Biochemist: The target is the intercellular adhesion molecule N-terminal domain-containing protein from Chiloscyllium punctatum.

Target sequence: MDSRLTSLAECIWLFKLLFIVTATVTGLEVSIDVNPTAVEFGGSIEMNCSTTCPKPTINMEHKAGVNFIRTKGSTWYKDYFPSVQQWDLTPACSVMCISELKEKTANVTVYSK

Starting nanobody, numbered sequentially like the target: QVQLQESGGGLVQAGGSLRLSCAASGTIGNIRHMGWYRQAPGKERELVASISINGYPMYADSVKGRFTISRDNAKNTVYLQMNSLKPEDTAVYYCAVIARYSPNSDDSLTYWGQGTQVTVSS

In silico complex, binder last:
């Protein structure tokens, strides 16, 4: 902040122009990590969705009938699948943060021996 | 490639109700979320409510308990029931659709409707 402005409108306009480039480094980020990225059918997998949003609404959706165990933090959801029973496993995580919604997906390879 | 048609806006007294509708057409196979944003004069556009392809709703804190989002998958139409309206809900309401760029992409695109005016008088 290199100057004091005499009007609120002038300050807001300069703030927008100068700090949009630099101050937006902290924009909404959503990450979905899977471990392992390739799992044998019937094997176990863990999926973690996390966000930079300080007060998010998080949802990680799976197909109906899929068994998993969910644990939650303030900025993350973790789903553990003790036995993968599907060949098409494409997790998606959605995060709503104040004025923004972002979704991330991950690719998981399900294989057989 | 998604076209959006909003309807249902108008003028209503505080405490009243309105129902917004938005129908999506075109290349709709990659749609992940449908929802509503609003923009009041001099303010940034903000998310009001969204609903996922699987029916999971999300709401801004300012409308939670007063607004209900729903969808009709057969019509690719999303609805926003707005109850207990307040003057601060006055804004242009935009239908929005969030779709994946492609089936294997983790990137998404937002498509916007033309907007419908909602005015809540005191």
């Amino acid at each position: 902040m290199d100057s004091r402005l005499t009007s609120l409108a002038e300050c807001i306009w300069l703030f927008k122009l100068l700090f949009i480039v630099t101050a937006t480094v902290t924009g909404l980020e959503v990450s979905i990590d899977v471990n392992p990225t390739a799992v044998e059918f019937g094997g176990s997998i863990e999926m973690n969705c996390s966000t930079t949003c300080p007060k998010p609404t998080i949802n990680m959706e799976h197909k109906a009938g899929v068994n998993f165990i969910r644990t939650k933090g303030s900025t993350w959801y973790k789903d553990y699948f003790p036995s993968v029973q599907q060949w098409d496993l494409t997790p998606a995580c959605s995060v709503m943060c104040i004025s923004e919604l972002k979704e991330k997906t991950a690719n998981v390879t399900v294989y057989s021996k | 490639q998604v076209q959006l048609q909003e309807s249902g806006g108008g003028l209503v007294q505080a405490g009243g109700s309105l129902r917004l509708s938005c129908a999506a057409s075109g290349t709709i196979g990659n749609i992940r979320h449908m929802g509503w944003y609003r923009q009041a004069p001099g303010k940034e556009r903000e998310l009001v409510a969204s609903i996922s392809i699987n029916g999971y709703p999300m709401y801004a804190d300012s409308v939670k308990g007063r607004f209900t989002i729903s969808r009709d998958n057969a019509k690719n139409t999303v609805y926003l029931q707005m109850n207990s309206l307040k003057p601060e809900d006055t804004a242009v309401y935009y239908c929005a659709v969030i779709a994946r760029y492609s089936p294997n992409s983790d990137d998404s695109l937002t498509y916007w409707g033309q907007g419908t005016q909602v005015t809540v008088s005191s």

Structural biologist: Every structure and outcome here is computed, and none is measured.

Biochemist: How do the binder substitutions R32L and M58I affect the predicted favourability of binding?

Structural biologist: It drops sharply. In the starting design, our template, CDR1's R32 forms a salt bridge with target E103, and CDR2's M58 rests against target T57, S94 and M96. Leucine has no charge, and isoleucine is shorter and branched. Either could matter, but the mutant has no reliable pose to inspect.

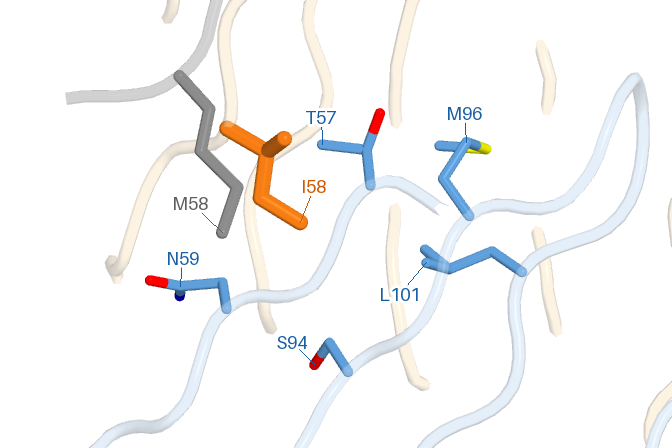
M58I near target T57, S94 and M96, with the old side chain gray, the new one orange and target residues blue. These views use one predicted model apiece and draw its polar contacts as dashes; the text counts only contacts that most of the models share.

Biochemist: Would I regret ordering R32N, Y56L and R100G?

Structural biologist: Probably; predicted binding gets worse. The template's R32 and CDR3's R100 both pair with target E103, while Y56 in CDR2 lies against target N59 and E61. The mutant cannot be placed confidently, perhaps because that glutamate loses both positive partners.

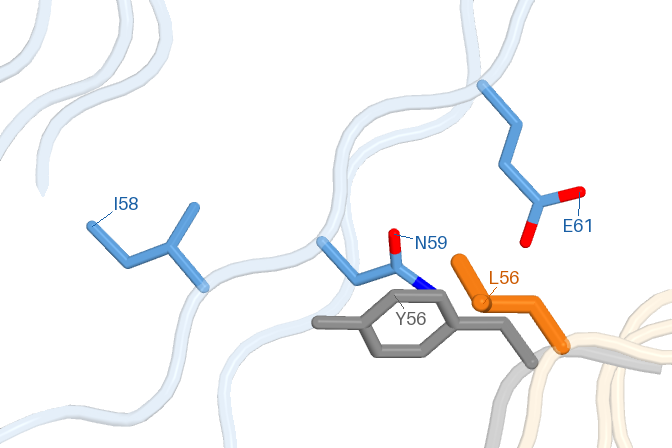
Y56L beside target I58, N59 and E61.

Biochemist: Would Y56R, I98V and D106A compromise the binder's hold?

Structural biologist: Yes, the predicted hold weakens. R56 keeps the tyrosine's contacts, but in CDR3 the smaller V98 only grazes target L101, where isoleucine packed. A106 gives up the aspartate's salt bridge to target K104, although binder D107 picks it up. Thinner CDR3 packing may explain the loss.

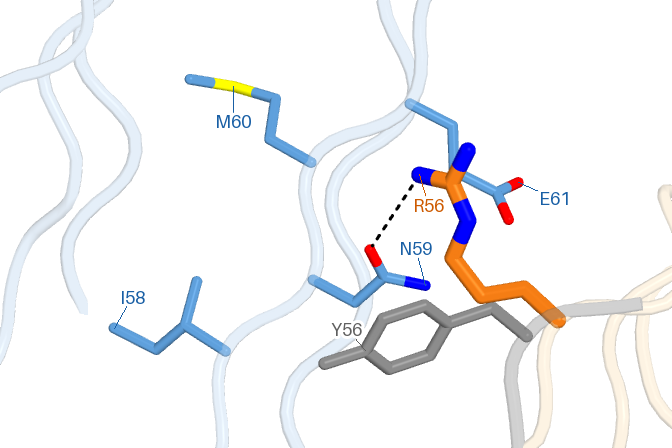
Y56R beside target N59 and E61.

Biochemist: What do G29D and I98W do to binding?

Structural biologist: Its predicted favourability rises greatly, and this mutant becomes the template. Position 29 in CDR1 has no steady target contact before or after. W98 still sits on target L101, offering a broader nonpolar face, and framework Y37 gains a hydrogen bond to the backbone of target S99. Tryptophan is the likelier cause, though it isn't tested alone.

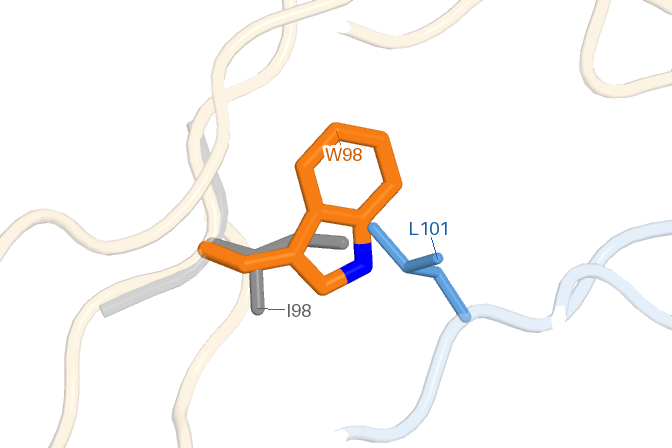
I98W against target L101, with the old binder laid onto the new pose.

Biochemist: Are Y59L and T110I an order I'd regret?

Structural biologist: No, predicted binding improves, so both join the template. Position 59 in CDR2 only brushes target M96 either way, and position 110 in CDR3 makes no lasting contact. Binder M58 now also reaches target I58, so the benefit may be indirect.

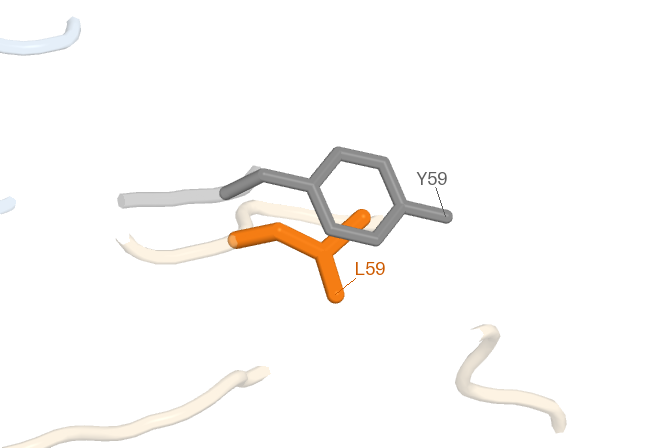
Y59L, with no target residue close enough to draw.

Biochemist: Would H33F with L59Y loosen the hold?

Structural biologist: Yes, the prediction is worse. H33 in CDR1 hydrogen-bonds to target S94 and E103 while packing against L101. Phenylalanine packs against target S94, M96 and L101, but its ring cannot make those bonds, a plausible cost. Y59 loses the leucine's faint contact, and binder M58 leaves target V95.

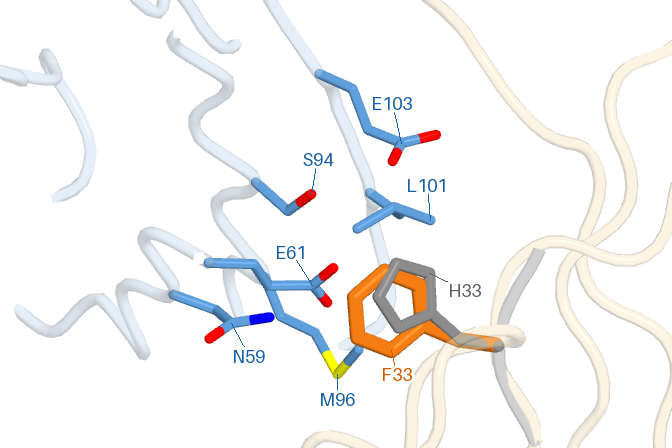
H33F near target S94, M96, L101 and E103, with the old binder laid onto the new pose.

Biochemist: How does binding respond to R32S, Y56L and W98A?

Structural biologist: It is predicted to be far less favourable, with no dependable pose. The mutant removes a charged partner for target E103, the ring against target N59 and E61, and the large side chain on target L101. I can't apportion the blame.

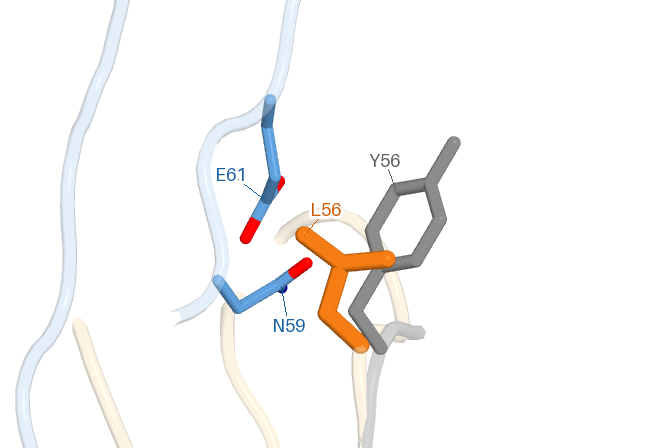
Y56L near target N59 and E61, with the mutant laid onto the template's pose.

Biochemist: Would I be sorry to order M58Q and L59M?

Structural biologist: Probably; predicted binding is much worse. The template's M58 spreads across target T57, I58, S94, V95 and M96. Glutamine keeps T57 and hydrogen-bonds to the I58 backbone, but leaves the rest, suggesting that a polar amide poorly replaces methionine here. M59 makes no steady contact. Binder H33 also loses its bond to target S94, and binder D106 trades a bond to target T105 for a salt bridge with K104.

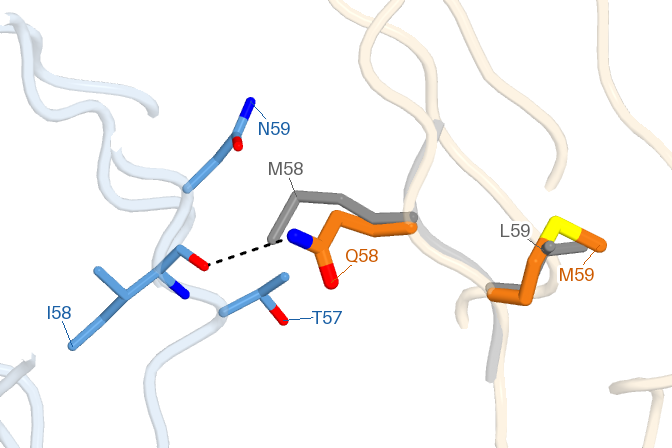
M58Q and L59M near target T57, I58 and N59, with the old binder laid onto the new pose.

Biochemist: Would N54G, N104Y and S108M weaken the grip?

Structural biologist: Unlikely; the predicted grip tightens, and all three enter the template. G54 in CDR2 gives up a hydrogen bond to target E61, and Y104 in CDR3, like the asparagine, has no steady contact. M108 packs against target K102, which serine didn't, and binder D106 gains packing on target T105. Methionine along the lysine's nonpolar stem may be what helps.

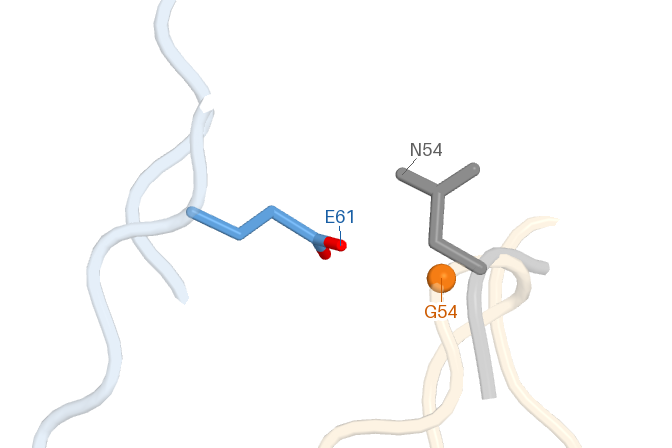
N54G beside target E61.

Biochemist: How favourable is binding with S50I and D106Y?

Structural biologist: Much less so, by prediction. In CDR2, I50 packs against target M96 and L101, where serine hardly reached L101. But D106 lay against target K104 and T105, hydrogen-bonding to both the backbone and side chain of T105, and tyrosine keeps only the T105 packing. Binder M58 also leaves target S94. The lost polar anchoring may outweigh the added nonpolar contact.

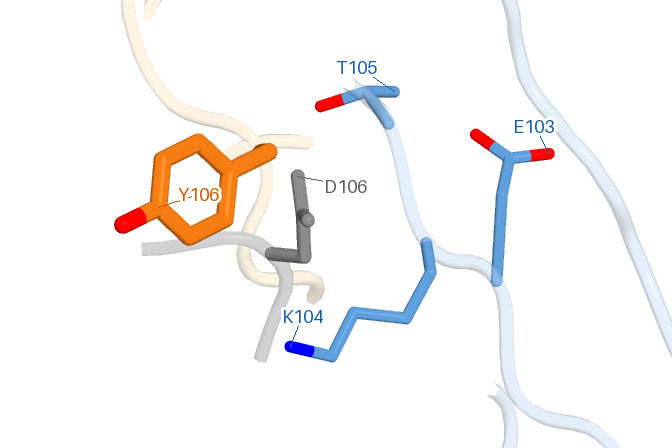
D106Y near target E103, K104 and T105.

Biochemist: Would I regret S50P, G54L and Y56Q?

Structural biologist: Not really; predicted binding is about the same, and the template stays. P50 adds packing against target M96 and L101, L54 against target E61, and Q56 preserves the tyrosine's contacts with target N59 and E61. Position 56 apparently needn't be aromatic, though gains and losses could be cancelling.

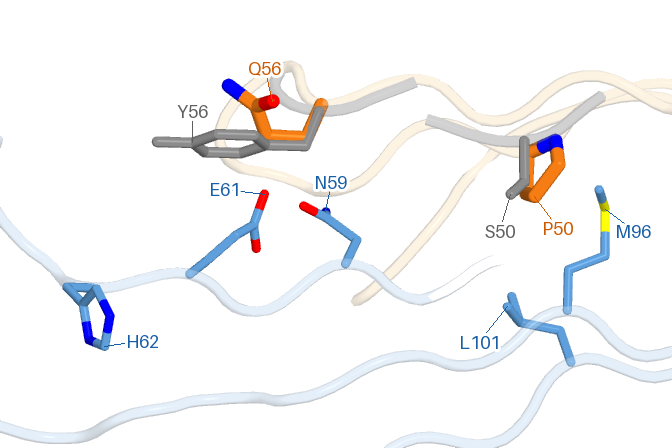
Y56Q and S50P near target N59, E61, M96 and L101.

Biochemist: Would I28T and L59Y compromise the hold?

Structural biologist: Unlikely; the predicted hold hardly changes, so we keep the template. Position 28 in CDR1 has no steady contact with either residue, and Y59, like leucine, only skims target M96. That suggests H33F was the costly partner when it accompanied L59Y.

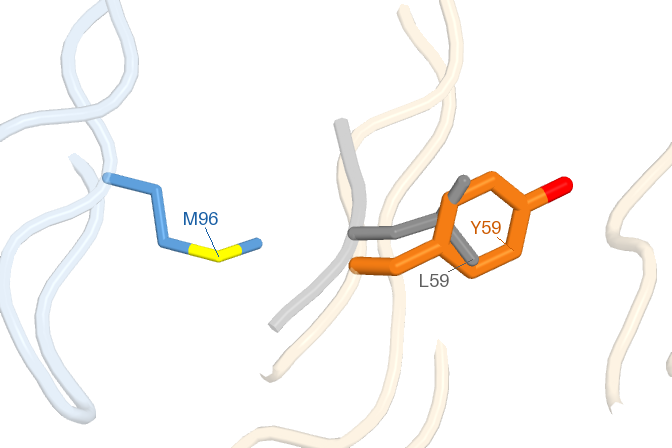
L59Y near target M96.

Biochemist: What happens to binding with H33S and D106L?

Structural biologist: Its predicted favourability falls steeply, and no convincing pose emerges. Serine is probably too short to reproduce the histidine's contacts with target S94, L101 and E103, and leucine's side chain cannot hydrogen-bond to target T105. Either loss could be responsible.

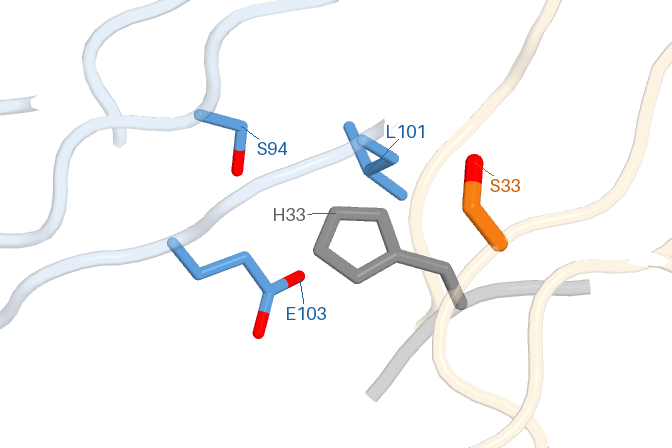
H33S near target S94, L101 and E103.

Biochemist: Is S52K with R100S a regrettable order?

Structural biologist: Probably; predicted binding is far worse. In CDR2, K52 replaces serine's hydrogen bond to target E61 with salt bridges to E61 and E103, while S100 loses arginine's bridge to E103. Binder H33 loses its bond to target S94, and framework L47 shifts its backbone bond from target S99 to I98. The new charge pairs seem not to repay the disruption.

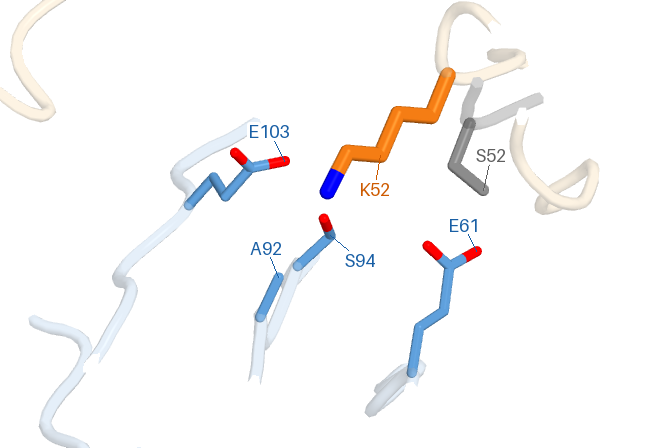
S52K near target E61, S94 and E103.

Biochemist: Would M58N and L59T put the hold at risk?

Structural biologist: Yes, it is predicted to weaken greatly. Of methionine's broad patch, N58 keeps only target T57, and T59 makes no steady contact. The pose shifts: binder Y37 and L47 lose their bonds to the target S99 backbone, Y37 bonding to target I98 instead and binder W98 to S99. As with glutamine, a polar residue at 58 seems unable to hold the original arrangement.

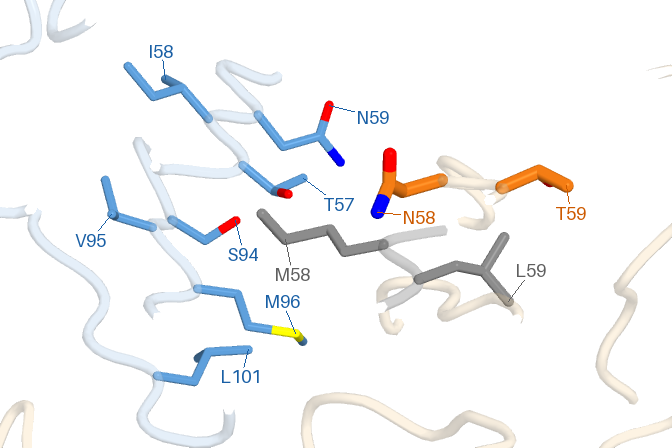
M58N and L59T near target T57, S94, V95 and M96.

Biochemist: How is binding affected by R32Q and Y56A?

Structural biologist: The prediction is far less favourable, without a trustworthy pose. Glutamine cannot form the salt bridge to target E103, and alanine offers little surface to target N59 and E61. Every mutant lacking R32 loses a reliable pose, which implicates the arginine, although each carries other substitutions.

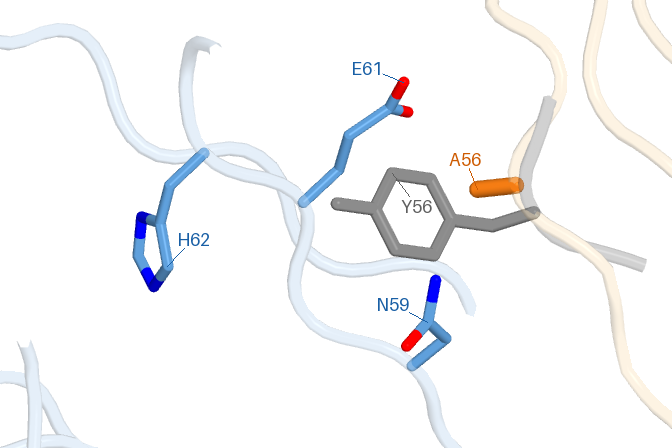
Y56A beside target N59, E61 and H62.

Biochemist: Would I regret ordering G54T, M58I and L59F?

Structural biologist: Probably; predicted binding declines. T54 restores a hydrogen bond to target E61, but binder Y56 stops packing there, H33 loses its bond to target S94, and F59 has no steady contact. Binder I58 retains only target T57 and M96, suggesting that methionine's reach matters as well as its nonpolar character.

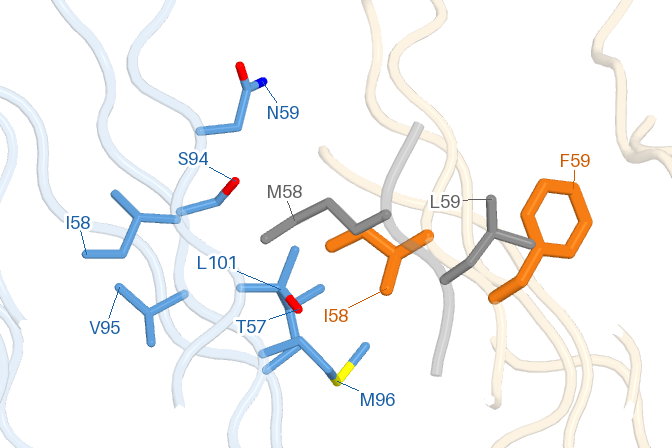
M58I and L59F near target T57, S94, V95 and M96.

Biochemist: Which design comes out best overall?

Structural biologist: The template carrying G29D, N54G, Y59L, I98W, N104Y, S108M and T110I. Its predicted binding is far better than the start's, with a confidently modelled interface.

Final sequence: QVQLQESGGGLVQAGGSLRLSCAASGTIDNIRHMGWYRQAPGKERELVASISIGGYPMLADSVKGRFTISRDNAKNTVYLQMNSLKPEDTAVYYCAVWARYSPYSDDMLIYWGQGTQVTVSS

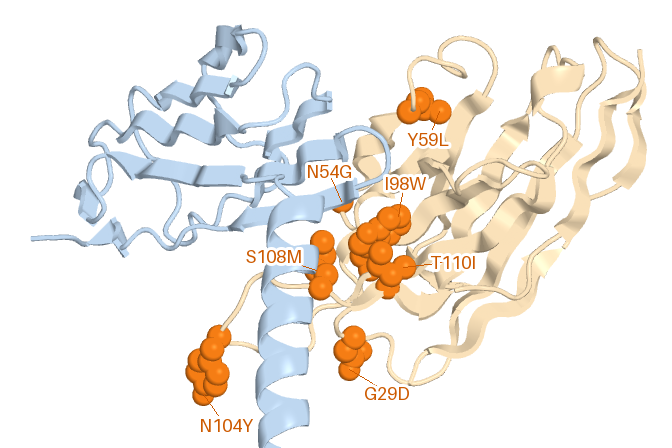
The final complex, with the target pale blue, the binder pale orange and side chains that differ from the start as orange spheres.

Biochemist: What does this target want from a binder?

Structural biologist: The predictions favour nonpolar packing on its strands, bordered by polar partners, though these lessons are inferred from combined substitutions. For packing, they favour a long, flexible methionine at binder 58 across target T57 to N59 and S94 to M96, a large tryptophan at 98 on target L101, and perhaps methionine at 108 on target K102.

For polar contacts, they favour arginines at binder 32 and 100 for target E103, histidine at 33 for target S94 and E103, serine at 52 for target E61, and aspartate at 106 for target T105. Framework Y37 and L47 hold the target's S99 loop. Binder 56 needs enough side chain to cover target N59 and E61, while 54 and 59 look more permissive.

They disfavour removing either arginine, making 58 polar or branched, shrinking 98, and sacrificing the hydrogen bonds at 33 or 106. Adding a contact elsewhere does not reliably compensate.